Target, a VRR-NUC domain-containing protein from Burkholderiales: MRDVEHAMQAAFVRWTSVCRIPEIELSHAVPNGGQRSKATAGRLKAEGVKPGVPDWQWPVARGGYIGLAIEFKSPGEGPTKEQRDRINALQMAGWLAVLCWDWEAASRVVKGYAGMIKLEFS

Starting minibinder, 70 residues: MAELELRFAPDTFVLSGKYNKPPSEEDKDEVIKKADEVAKEMEKKDYDYYDNIRKRGGKYYVDVFAVPKN

This is the structural model for those sequences.
Amino acid sequence: MRDVEHAMQAAFVRWTSVCRIPEIELSHAVPNGGQRSKATAGRLKAEGVKPGVPDWQWPVARGGYIGLAIEFKSPGEGPTKEQRDRINALQMAGWLAVLCWDWEAASRVVKGYAGMIKLEFS
Amino acid sequence: MAELELRFAPDTFVLSGKYNKPPSEEDKDEVIKKADEVAKEMEKKDYDYYDNIRKRGGKYYVDVFAVPKN
Repeated sequence: MRDVEHAMQAAFVRWTSVCRIPEIELSHAVPNGGQRSKATAGRLKAEGVKPGVPDWQWPVARGGYIGLAIEFKSPGEGPTKEQRDRINALQMAGWLAVLCWDWEAASRVVKGYAGMIKLEFS
Repeated sequence: MAELELRFAPDTFVLSGKYNKPPSEEDKDEVIKKADEVAKEMEKKDYDYYDNIRKRGGKYYVDVFAVPKN
């Protein structure tokens, strides 16, 4: 489970390094579940690490959204409560926040998001 | 605010449904179904759909972000 999500996200990040989409270098991963002990978890929490934050974020505005956030999931799995709550909060704050179950789907989301430039009007 | 927006990337669109109350899962499914109908009328491509909730001006929106699979 953890290995599948890691491999998926790693493949996606490798793709971002070669996709040549303008501003993709402003994207970043958010480490999830790197703690191995309660002492390590406490230190990270004191430093502001929060549960449920999407695995990958691109804080670049397109199509009326202020940023794109992607949570990677193993096939057949849905978000945890913390993930769902955080995703909903990001959406309410103006992010496009989504789940992806494979890295190719995530790459297509990024391409679609990147193409939503300056054409929306009220 | 259901609308079709022009894009530089091929065929991606957002369809939005507007609600006075927080949208239910059934409301999200309805907007997804309508987005699929739009996709079929346009190009008959296979799409992935990603629903998001947005709140603006006391109203709620279900935004369905539609991305072609190919």

The site spans target helix residues Q91, M92 and R108 to G115, strand residues L96 and V98, and loops carrying G63, Y65 and M116. Below, target residues are labelled as such, and all others are the binder's. Every structure and binding outcome here is a computational estimate, with nothing measured. Each candidate is compared with the baseline, the best design so far.

## Candidate 1

Q: Should I prioritize T12→F/F65→A when choosing which binders to make?

A: No, predicted binding falls sharply. In the baseline, T12 rests on target G112, and F65 on target L96, V109, G112, Y113 and M116. The candidate cannot be placed reliably. Alanine may leave that hydrophobic patch empty, while the new ring at 12 may crowd the helix.

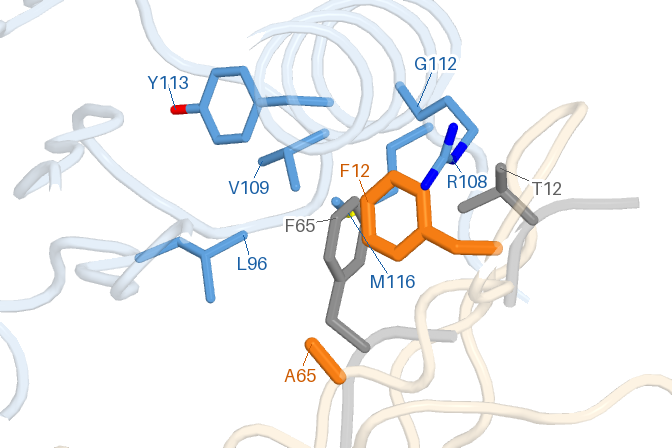
T12→F/F65→A near target L96, V109, G112 and M116, with old side chains gray, new ones orange and target residues blue. Here and below, any dashes link polar atoms that lie close in one sampled model; only those that persist from model to model count as bonds in the text.

## Candidate 2

Q: If L6→W/F8→L/Y50→S were made, would you call the result a stronger or weaker binder?

A: Much weaker, by prediction, with no dependable binding position. L6 and F8 contribute little contact, whereas Y50, on strand 3, covers target V98 and V109. Losing that ring is a plausible cause, though it is not tested alone.

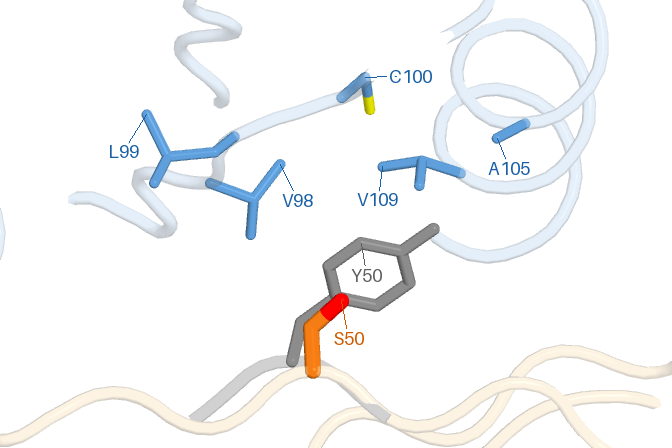
Y50→S beside target V98 and V109.

## Candidate 3

Q: Could you advise me whether E3→D/F65→W weakens or strengthens the grip on the target?

A: It weakens the predicted grip. Position 3 stays off the interface. W65 keeps most of phenylalanine's partners and hydrogen-bonds to target Y65, but loses target V109. The larger ring may fit less well.

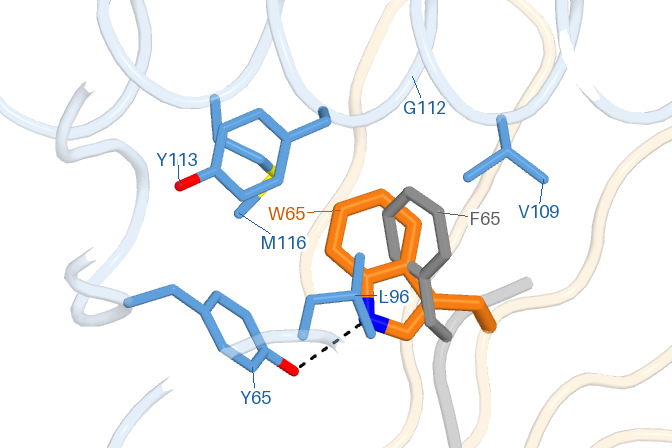
F65→W among target Y65, L96, V109 and M116.

## Candidate 4

Q: Does N52→G/F65→Y deserve priority?

A: No, computed binding drops steeply, and no trustworthy complex emerges. Glycine removes the side chain that hydrogen-bonds to target Q91 and may loosen strand 3. Tyrosine brings a hydroxyl to a hydrophobic patch. Either could be responsible.

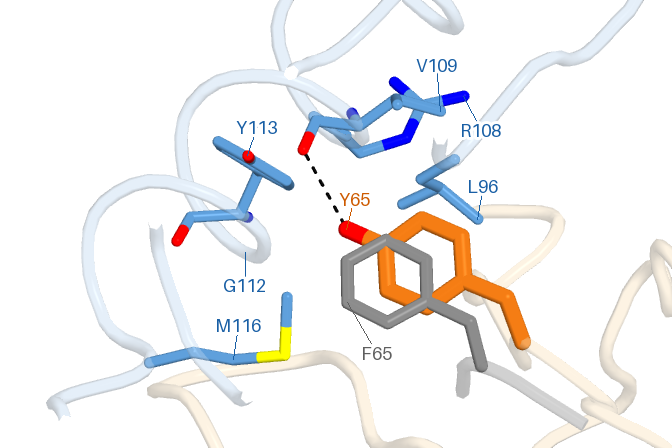
F65→Y near target L96, V109 and Y113.

## Candidate 5

Q: Would F8→M/K69→I give a stronger or weaker binder?

A: Stronger, as modelled, and it becomes the baseline. Position 8 gives up a faint touch on target I117, position 69 still only grazes target R108, and Y60 gains contact with target M92. Removing a positive charge near an arginine may help.

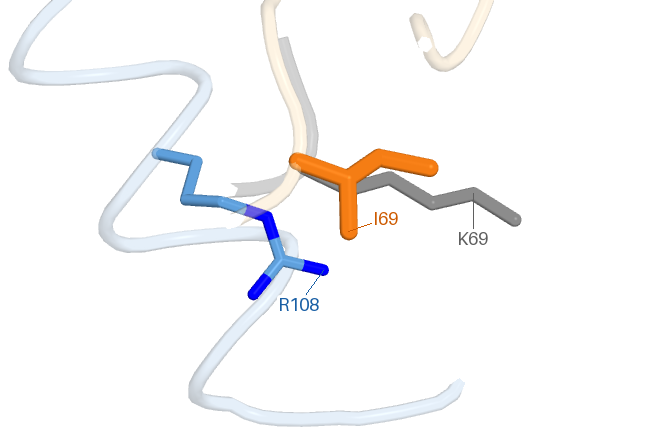
K69→I beside target R108.

## Candidate 6

Q: Does D11→Y/D51→L/R56→H weaken or strengthen the grip?

A: It greatly weakens the predicted grip. These positions have little or no target contact before or after. Elsewhere, A9, K55 and V67 lose their packing on target M116, M92 and V109, respectively, so the effect seems indirect.

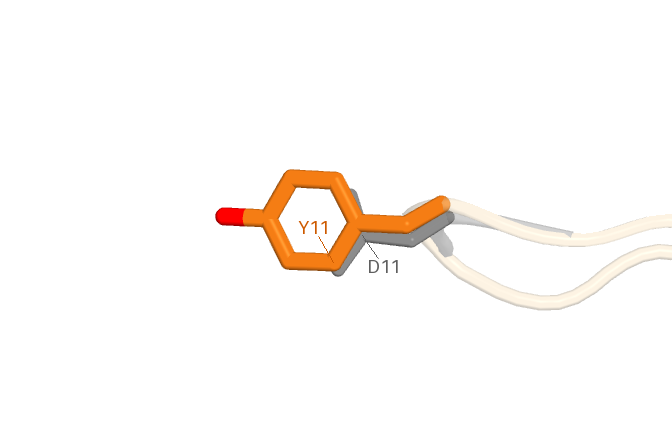
D11→Y, with no target residue near enough to draw.

## Candidate 7

Q: Should I prioritize N20→D/K44→Y?

A: Yes, predicted binding rises, and both mutations join the baseline. Neither loop position touches the target, so direct contacts don't explain the gain. Strand 3 trades bonds to target Q91 and A97 for a backbone-to-backbone hydrogen bond between K55 and target M92. R54 also gains target M92, and T12 gains target M116.

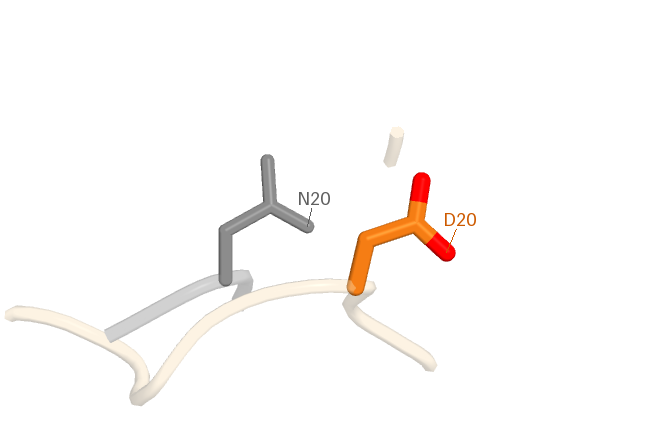
N20→D, too far from the target for any of its residues to appear.

## Candidate 8

Q: With M8→K/V14→T, is the binder stronger or weaker?

A: Far weaker in the model. Position 8 stays out of contact. V14, on strand 2, lies against target Y65, while the more polar threonine merely brushes target M116. N52 gains hydrogen bonds, but K55's backbone bond to target M92 disappears.

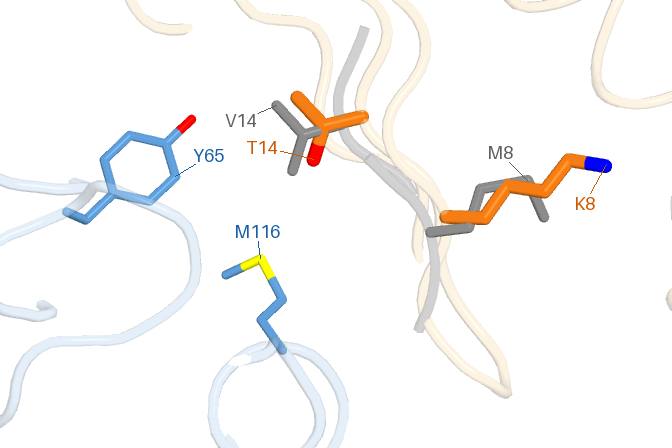
V14→T/M8→K with target Y65 and M116.

## Candidate 9

Q: Would T12→A/D46→E/R56→H loosen or tighten the grip?

A: It is predicted to tighten it, and all three carry forward. E46 and H56 make no steady contact. A12 keeps target G112 but lets go of target M116, which V14 picks up, while A9 and P10 settle on target G115. A smaller side chain may let the binder approach these helix glycines more closely.

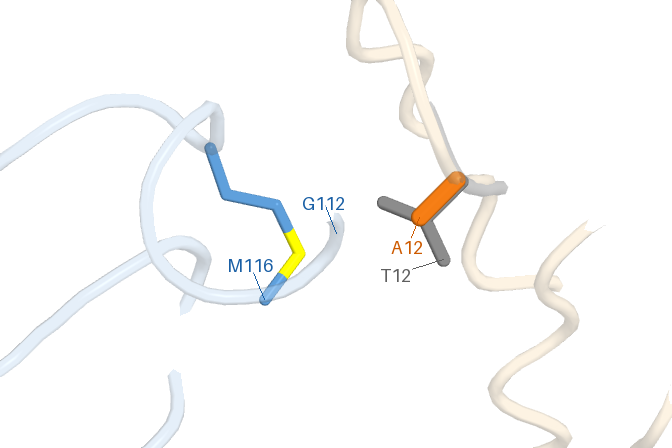
T12→A beside target G112 and M116.

## Candidate 10

Q: Should A12→M/F65→W be high on my list?

A: No, expected binding falls a long way, and placement becomes uncertain. A12 and F65 both press on target G112, so enlarging them together probably overfills the space against the helix.

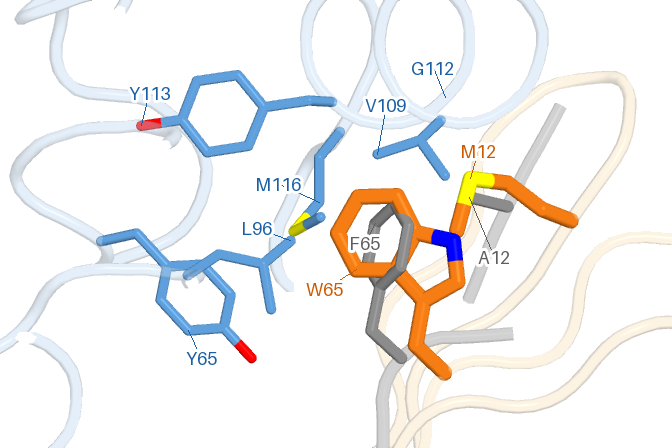
F65→W/A12→M around target V109, G112 and M116.

## Candidate 11

Q: Would you call D11→T/I69→W stronger or weaker?

A: Much weaker, computationally. Position 11 still skims target K111 and G112, and position 69 still lies on target R108, so the contacts don't explain the drop. One possibility is lost attraction between aspartate and the lysine.

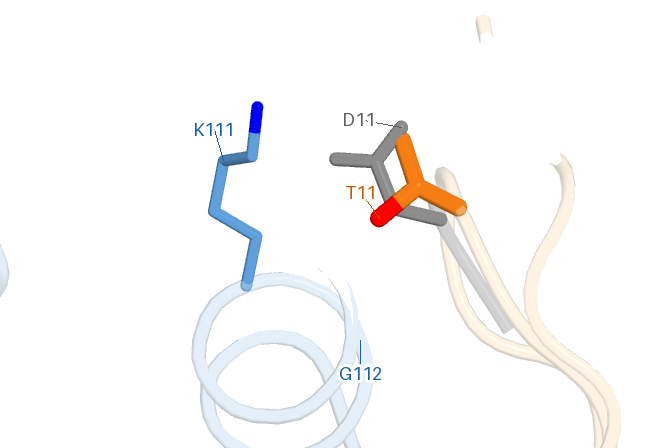
D11→T near target K111 and G112.

## Candidate 12

Q: Does R7→L/D11→Y weaken or strengthen the hold?

A: It weakens the modelled hold. R7, on strand 1, hydrogen-bonds to the backbone of target G63. Leucine cannot, and rests on target G63 and M116 instead. Y11 remains peripheral, and A9 loses target G115.

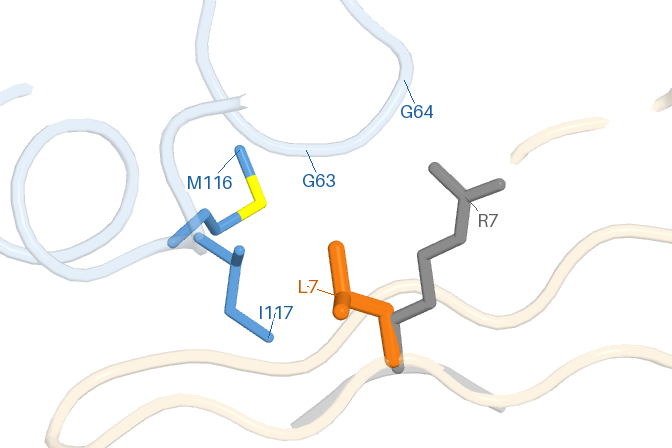
R7→L near target G63 and M116.

## Candidate 13

Q: Is D11→Q/V67→Y worth prioritizing?

A: No, predicted binding falls heavily. Q11 gains a hydrogen bond to the backbone of target G115, and Y67 adds target V109 to valine's contact with target R108. However, the binder shifts, losing R7's hydrogen bond and A9's packing. The new contacts apparently do not compensate.

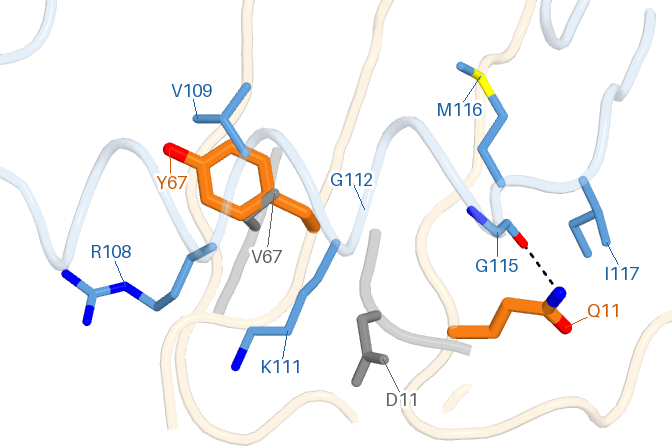
V67→Y/D11→Q along target R108, V109, G115 and I117.

## Candidate 14

Q: If V14→F/I69→L were made, would binding be stronger or weaker?

A: Far weaker, by prediction. F14 keeps target Y65 but loses target M116, while L69 stays on target R108. I53, R54 and K55 lose contacts with target M92, perhaps because the bulky ring tilts the sheet.

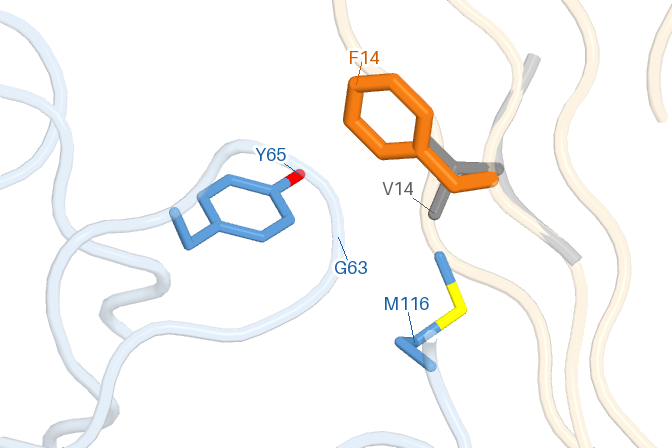
V14→F beside target Y65 and M116.

## Candidate 15

Q: What does V14→I/Y50→N/I53→P do to the grip?

A: It severely weakens the computed grip, leaving no reliable arrangement. Isoleucine is a modest enlargement, but asparagine removes the ring covering target V98 and V109, and proline may distort strand 3 where it meets target M92.

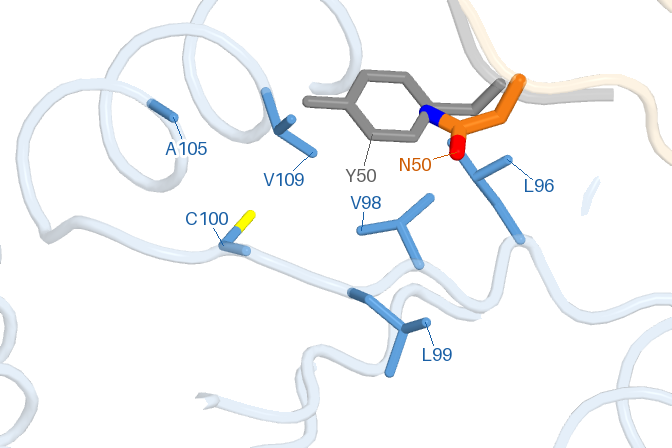
Y50→N near target V98 and V109.

## Candidate 16

Q: Should I prioritize F65→L/I69→K?

A: No, expected binding drops sharply. Leucine only grazes the hydrophobic patch that phenylalanine covers, suggesting it is too small. K69 still meets target R108 but restores a like charge there, and K55's backbone bond to target M92 is lost.

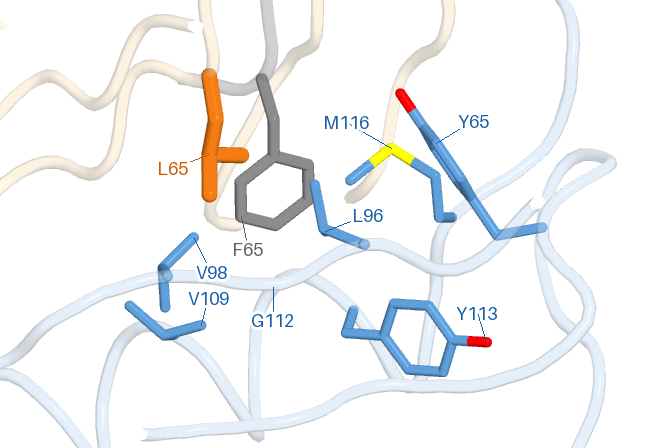
F65→L facing target L96, V109 and M116.

## Candidate 17

Q: Would R54→I/V67→F/I69→Y make a stronger or weaker binder?

A: Much weaker, as predicted, with no convincing bound position. In the baseline, R54 lies on target M92, and V67 and I69 on target R108. Two rings may crowd that arginine, though the mutations cannot be separated.

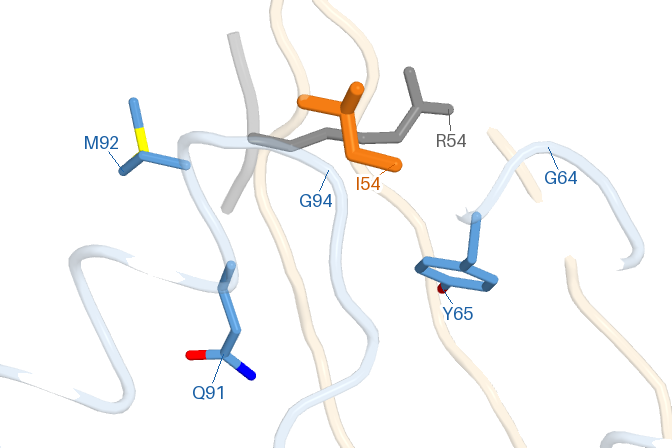
R54→I near target Q91 and M92.

## The resulting design

Candidate 9 is the best overall, carrying F8→M/T12→A/N20→D/K44→Y/D46→E/R56→H/K69→I. Its interface is confidently modelled, and it is predicted to bind far better than the start.

Final sequence: MAELELRMAPDAFVLSGKYDKPPSEEDKDEVIKKADEVAKEMEYKEYDYYDNIRKHGGKYYVDVFAVPIN

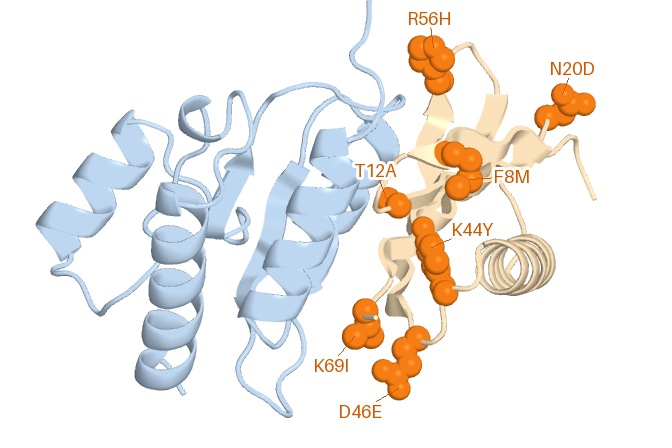
The final complex, with the target pale blue, the binder pale orange and changed side chains as orange spheres.

## What the target wants

The predictions favor a sheet with two aromatic anchors: F65 on the patch around target L96, V109 and M116, and Y50 on target V98 and V109. They favor small residues at 9 and 12 against the helix glycines, and valine at 14 against target Y65 and M116.

Around the edges, the favored design keeps R7 bonded to target G63's backbone and positions 53 to 55 along target M92. Target R108 forms a salt bridge with D48 and is flanked by the aliphatic V67 and I69.

The predictions argue against replacing either anchor or D11, and against bulky residues at 12, 14, 67 or 69. Since mutations always come in groups here, each single-position preference remains an inference.